Student: The target is the response regulator PhoP from Williamwhitmania taraxaci: MVNLAEIIFKRLTVSKSILVIDDSITNLVLLEAVMEEEGYKTILATGVTEGLKIMRSQMPALVLLDLLMPKNSGIDFLEAIANDKQIKDIPVFVITAAVQEEYQHKVIELGAKEFFTKPIDLKKLITRVKTII

The starting nanobody, numbered sequentially, is: QVQLQESGGGLVQAGGSLRLSCAASGTTSLINGTGWYRQAPGKERELVAGITRDGILVYADSVKSRFTISRDNAKNTVYLQMNSLKPEDTAVYYCAARVRSPNNDEYWGQGTQVTVSS

The predicted pose of the binder on its target:
Amino acid sequence: MVNLAEIIFKRLTVSKSILVIDDSITNLVLLEAVMEEEGYKTILATGVTEGLKIMRSQMPALVLLDLLMPKNSGIDFLEAIANDKQIKDIPVFVITAAVQEEYQHKVIELGAKEFFTKPIDLKKLITRVKTII
Amino acid sequence: QVQLQESGGGLVQAGGSLRLSCAASGTTSLINGTGWYRQAPGKERELVAGITRDGILVYADSVKSRFTISRDNAKNTVYLQMNSLKPEDTAVYYCAARVRSPNNDEYWGQGTQVTVSS
Repeated sequence: MVNLAEIIFKRLTVSKSILVIDDSITNLVLLEAVMEEEGYKTILATGVTEGLKIMRSQMPALVLLDLLMPKNSGIDFLEAIANDKQIKDIPVFVITAAVQEEYQHKVIELGAKEFFTKPIDLKKLITRVKTII
Repeated sequence: QVQLQESGGGLVQAGGSLRLSCAASGTTSLINGTGWYRQAPGKERELVAGITRDGILVYADSVKSRFTISRDNAKNTVYLQMNSLKPEDTAVYYCAARVRSPNNDEYWGQGTQVTVSS
């Protein structure tokens, strides 16, 4: 029989999950491997519709979002999060090939927590993940 | 991989005290929490006390106010101070670490016997 104290202790020591949204399977597998090596549980989504459903049902501790795939769906995703009281406070790290200052300003304005340009500095990414969650 | 080594068990008279130590080595930075468990003959193993990475303490009702869990991060060691010991506290005491991993893996020590005579 598991006592109440043990139930509480197990809940308090559960590993955090990270949602990765990218329509490239190669990128999803890379980020999964990197985050799981650091001990995080990962959840993978290939698009923004699937990503939003997972955010609402599983409430991950962090989202890694590949902006600009396909087209402007990453921007639409950030707007949808900002307008959803359930999930708006989940931190989002945006990863993108776009280096234009207007894109950086826009994603921060829409509530992104951090912005990373490709190619990704994995050491920096891991450090920021550990700081935020 | 985390390795745990318990020490400090032994024979003590009722009303006495013991302090158990759980020294951790290996990838200790991944530990999300460390718990002390006990198993008496013929009984299921039960959590006695736990301490989380963030310092939150959890105690079983049967030991509340008599046992204190604490941690020395510099030594990677978790302690269980057991006061006002009773014969029913007689058991093998184990420490276990829950680590940051996708499956919430646990690593267990070998256990240390605590015997409380009446």

Tutor: All the structures and outcomes we discuss are computed predictions about the interface, not measurements.

Student: What happens if the nanobody changes Gly33 to Phe, Thr52 to Ile and Ser101 to Asn?

Tutor: This mutant is predicted to diminish binding sharply, with no reliable bound arrangement. Originally, Gly33 in CDR1 grazes target Phe9 and Thr13, Thr52 in CDR2 rests against target Phe9 and Leu12, and Ser101 in CDR3 hydrogen-bonds to target Ser15 and Gly39. Every replacement is larger, so crowding is plausible, but no single change can be blamed.

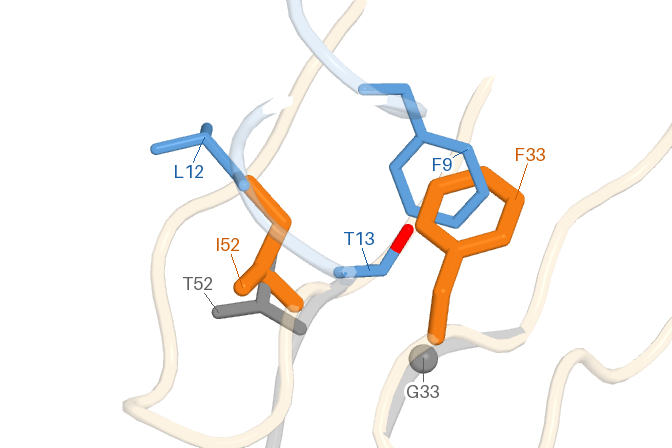
Thr52 to Ile and Gly33 to Phe, overlaid on the parent pose near target Phe9, Leu12 and Thr13, with old side chains gray, new ones orange and target residues blue. Each close-up shows one of several predicted models, with close polar atoms joined by dashes; the description keeps to bonds found in a majority of the models.

Student: How about Leu30 to Arg, Arg98 to Pro and Ser101 to Thr?

Tutor: Together they are predicted to boost binding, and this becomes the parent sequence. In CDR1, Leu30 hardly reaches target Glu38, whereas the long, positive Arg30 forms a salt bridge with it and hydrogen-bonds to the target's Glu37 backbone. That may outweigh losses in CDR3: Pro98 gives up the contact with target Lys10 and the hydrogen bond to Thr13, and Thr101 keeps its bond to target Ser15 but not Gly39.

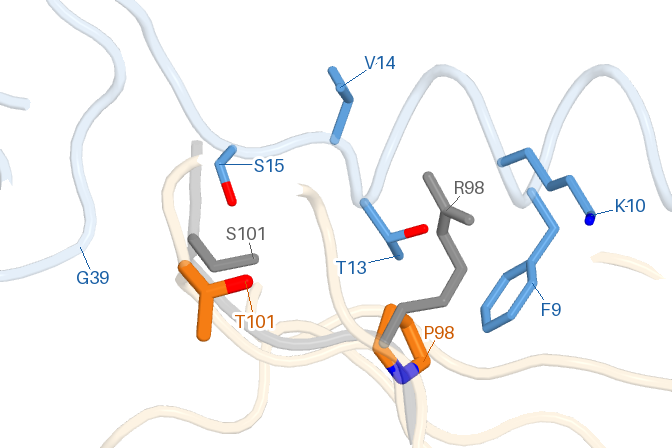
Arg98 to Pro and Ser101 to Thr beside target Phe9, Lys10, Thr13, Ser15 and Gly39.

Student: And Thr34 to Ile, Pro98 to Glu and Thr101 to Ser?

Tutor: Predicted binding is about the same, so the parent sequence stays. Glu98 forms a salt bridge with target Lys10, Ser101 regains the backbone bond to target Gly39, and position 34 in CDR1 still only skims target Phe9. Nanobody Thr52 loses contact with target Thr13. Added polar contacts need not bring a net gain.

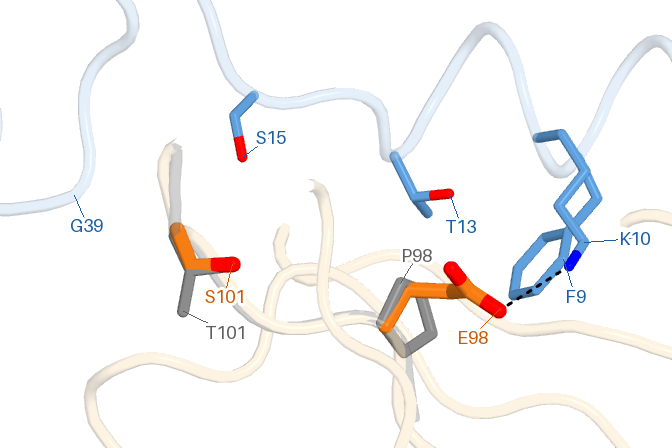
Pro98 to Glu and Thr101 to Ser with target Lys10, Ser15 and Gly39.

Student: What about Arg30 to Pro, Gly50 to Arg and Ile51 to Val?

Tutor: They are predicted to diminish binding greatly, leaving no trustworthy pose. Proline cannot replace arginine's bonds to target Glu37 and Glu38. Gly50 and Ile51 in CDR2 sit just at the edge of target Phe9, where a bulky Arg50 might not fit. Either problem could contribute.

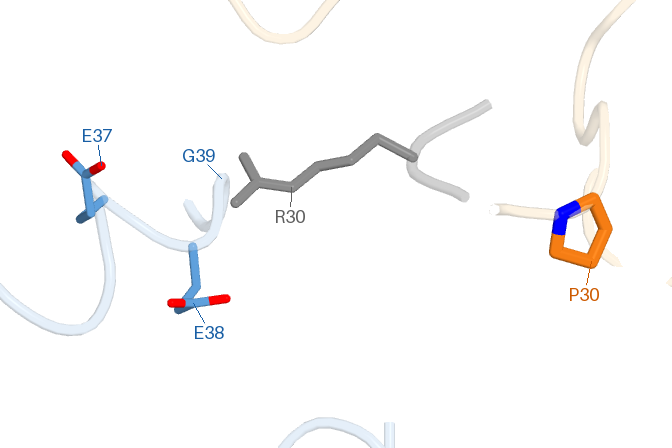
Arg30 to Pro, overlaid on the parent pose near target Glu37, Glu38 and Gly39.

Student: Suppose we change Thr34 to Met, Thr101 to Gly and Asn104 to Gly.

Tutor: That is predicted to diminish binding severely. Met34 remains marginal and Gly101 retains the backbone bond to target Ser15, but Gly104 loses asparagine's hydrogen bonds to that serine. Nanobody Arg30 and Asn32 also lose contacts. The glycines may make CDR3 too flexible.

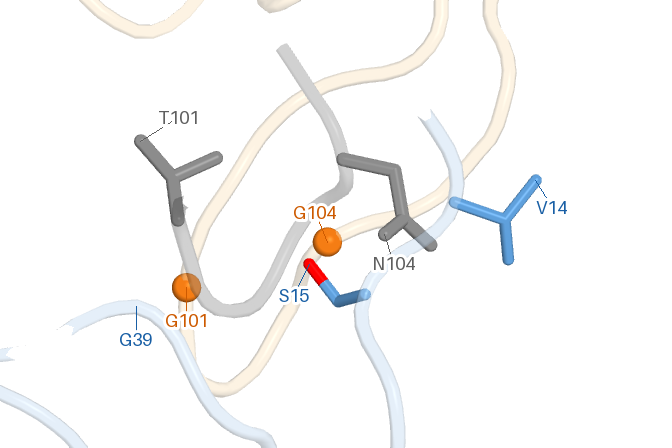
Thr101 to Gly and Asn104 to Gly near target Val14, Ser15 and Gly39.

Student: What do Ile56 to Met, Val58 to Ile and Pro102 to Glu do?

Tutor: They are predicted to diminish binding. The CDR2 replacements still lie against target Leu12 and Ala5, respectively. In CDR3, Glu102 trades proline's packing on target Glu36 and Gly39 for a backbone hydrogen bond to target Lys41, while nanobody Thr52 leaves target Phe9. Losing proline's rigidity and fit is one possible cause.

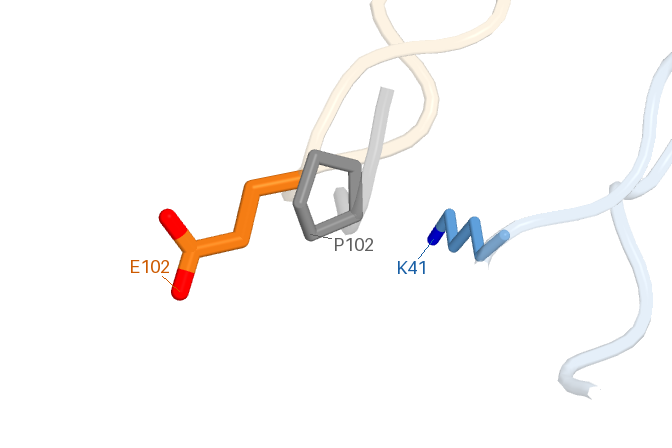
Pro102 to Glu near target Lys41, with the earlier binder overlaid on the mutant's pose.

Student: And Thr34 to Met alone?

Tutor: It is predicted to leave binding essentially unchanged, and is not kept. Both side chains merely brush target Phe9. This suggests the glycines account for the loss in the earlier mutant containing Met34.

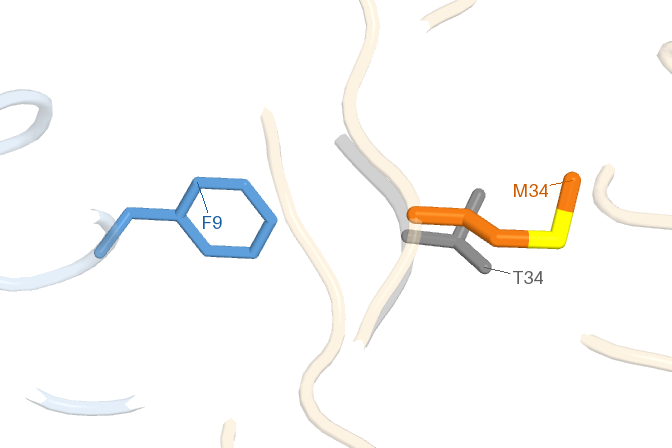
Thr34 to Met beside target Phe9.

Student: What about Thr101 to His?

Tutor: This change is predicted to diminish binding. Histidine keeps the backbone bond to target Ser15 and adds packing against target Glu36, Tyr40 and Lys41. However, nanobody Arg30 loses its hydrogen bond to target Glu37 and its packing on Glu38, and nanobody Arg100 leaves target Tyr40. The ring seems to make room at its neighbors' expense.

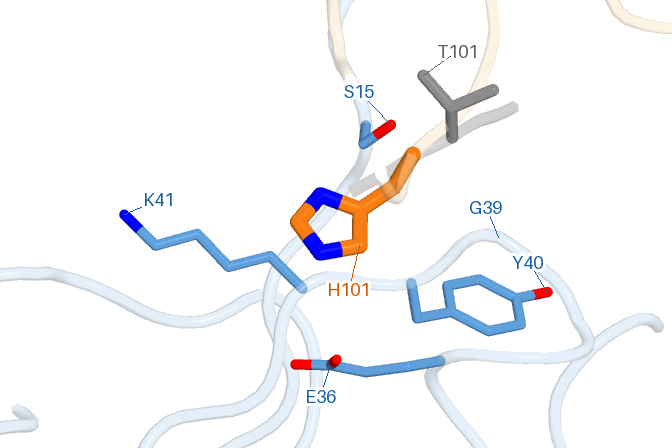
Thr101 to His among target Ser15, Glu36, Tyr40 and Lys41.

Student: And Asn104 to Asp?

Tutor: Aspartate is predicted to boost binding, giving a new parent sequence. Nearly identical to asparagine in shape, it preserves the hydrogen bonds to the side chain and backbone of target Ser15 and nestles against target Val14. Its negative charge adds a salt bridge to Lys41 on a target strand, the likely source of the gain.

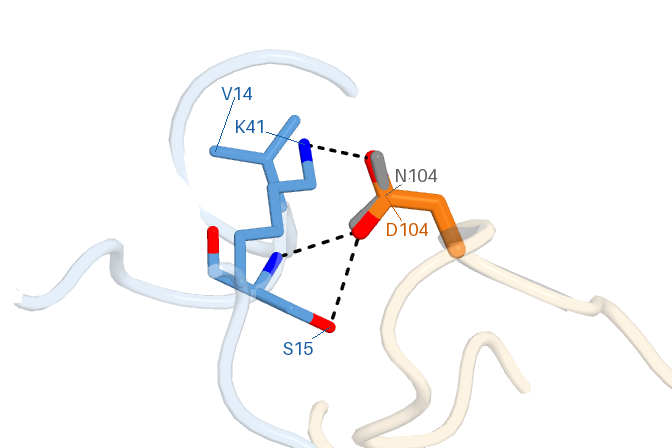
Asn104 to Asp with target Val14, Ser15 and Lys41.

Student: How do Thr34 to Met, Thr52 to Ser and Pro98 to Arg fare?

Tutor: The combination is predicted to boost binding, and all of it enters the parent sequence. Arg98 again lies along the target helix at Phe9, Lys10 and Thr13, restoring the hydrogen bond to Thr13 that proline cannot make. Ser52 gives up threonine's packing on target Phe9 and Leu12, nanobody Tyr37 loses a hydrogen bond to target Lys10, and Met34 stays peripheral. Arginine is a plausible contributor, though its effect is not isolated.

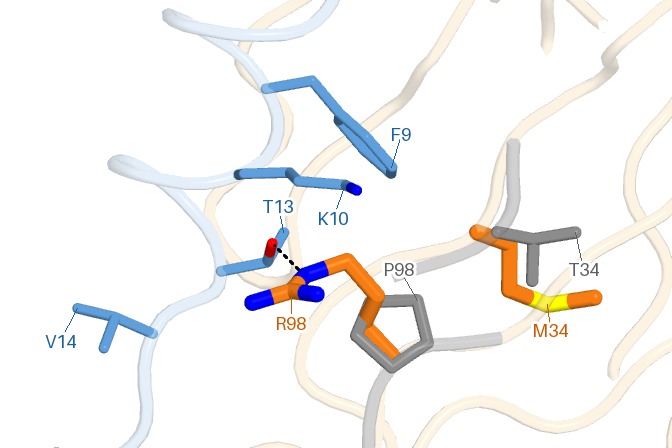
Pro98 to Arg and Thr34 to Met near target Phe9, Lys10 and Thr13.

Student: What if we change Arg30 to Leu, Ser52 to Thr and Asp104 to Asn?

Tutor: These reversions are predicted to diminish binding heavily. Thr52 recovers its packing and Asn104 still bonds to target Ser15, but the salt bridges to target Glu38 and Lys41 vanish. Nanobody Thr101 and Pro102 lose contacts too. The charge pairs appear to matter more than the recovered packing.

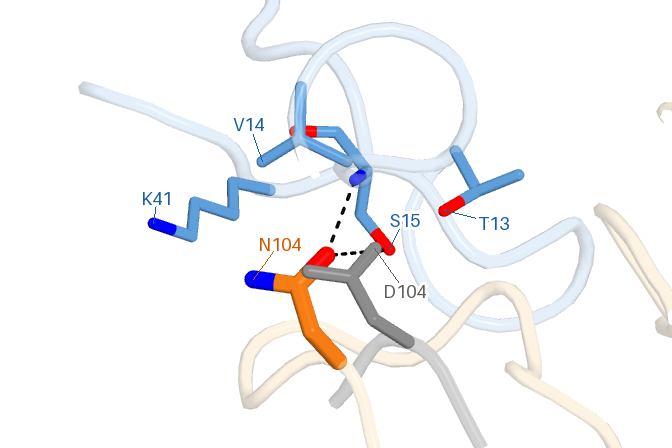
Asp104 to Asn beside target Val14, Ser15 and Lys41.

Student: How about Ile51 to Leu, Tyr59 to Leu and Arg98 to Phe?

Tutor: This mutant is predicted to diminish binding. Positions 51 and 59 in CDR2 stay on the fringe of target Phe9 and Ala5. Phe98 covers target Phe9 and Thr13 but loses the Lys10 contact and the Thr13 hydrogen bond. A ring may be a poor substitute for arginine's reach and polar tip, although the leucines could also matter.

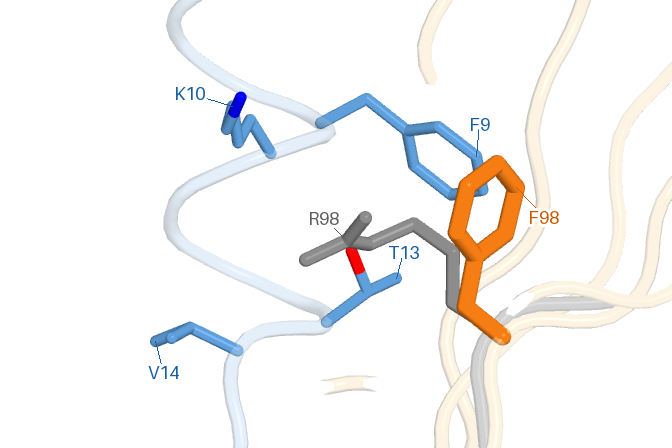
Arg98 to Phe against target Phe9, Lys10 and Thr13.

Student: And Ile51 to Thr, Arg100 to Ser and Pro102 to Ala?

Tutor: They are predicted to diminish binding substantially. Thr51 remains peripheral. In CDR3, Ser100 hydrogen-bonds to target Ser15 and Gly39 but loses arginine's hold on the target's Glu38 backbone and Tyr40, while Ala102 abandons proline's packing. Nanobody Arg30 also lets go of target Glu37 and Glu38. Removing the positive charge near target Lys130 apparently cannot compensate, and nanobody Arg53 now approaches that lysine anyway.

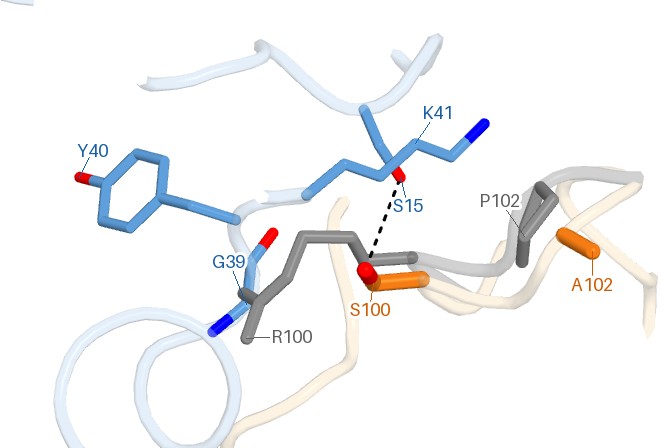
Arg100 to Ser and Pro102 to Ala near target Ser15, Gly39, Tyr40 and Lys41, with the earlier binder overlaid on the mutant's pose.

Student: What does Gly35 to Asp do?

Tutor: It is predicted to diminish binding drastically, and no dependable complex emerges. Gly35 in CDR1 only just meets target Phe9. Aspartate probably puts bulk and an unpaired charge beside that hydrophobic ring.

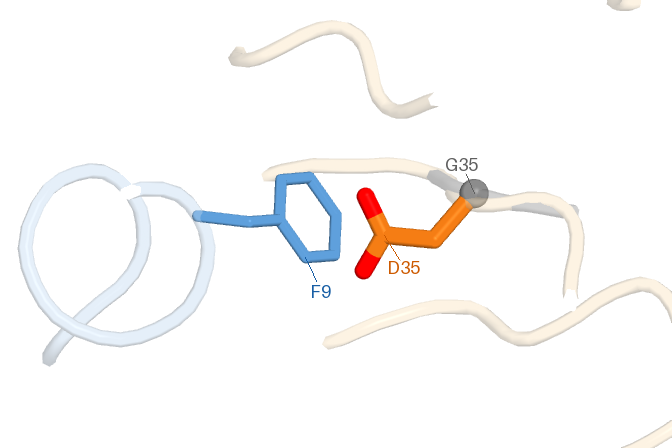
Gly35 to Asp, overlaid on the parent pose beside target Phe9.

Student: And Gly33 to Asp?

Tutor: This too is predicted to diminish binding sharply, without a credible pose. Gly33 lightly contacts target Phe9 and Thr13. The mutant containing Phe33 also lost its pose, so limited room is a reasonable inference.

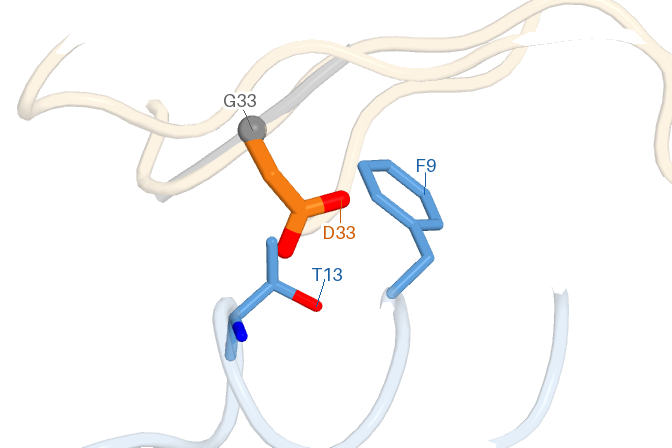
Gly33 to Asp, overlaid on the parent pose near target Phe9 and Thr13.

Student: Which design comes out best overall?

Tutor: The one carrying Leu30 to Arg, Thr34 to Met, Thr52 to Ser, Ser101 to Thr and Asn104 to Asp. It is predicted to bind far better than the start, with a confidently modelled interface: QVQLQESGGGLVQAGGSLRLSCAASGTTSRINGMGWYRQAPGKERELVAGISRDGILVYADSVKSRFTISRDNAKNTVYLQMNSLKPEDTAVYYCAARVRTPNDDEYWGQGTQVTVSS

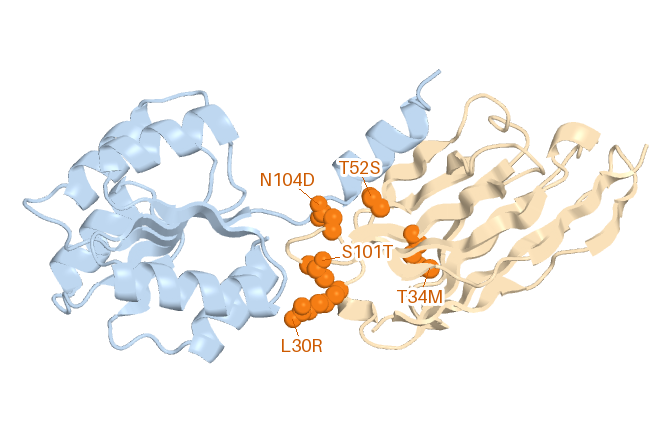
The final complex, with the target pale blue, the nanobody pale orange and side chains differing from the start as orange spheres.

Student: So what does this target want from a binder?

Tutor: The predictions favor a close fit along the target helix from Ala5 to Thr13, supported by complementary charges. Nanobody Tyr37, Leu47, Ile56 and Val58 supply aromatic and hydrophobic packing there, while Asn32 and Arg98 hydrogen-bond to target Thr13. A positive Arg30 suits target Glu38, and a short, negative Asp104 suits target Ser15 and Lys41, the one gain traced to a single change.

They also favor keeping the nanobody's long Arg100, compact Thr101 or Ser101, and rigid Pro102 around target Gly39, while position 34 is tolerant. Avoid bulk at 101, glycines replacing the CDR3 residues that hold target Ser15, and large or charged side chains at the nanobody's Gly33 and Gly35, whose slight contacts seem to reflect a lack of space.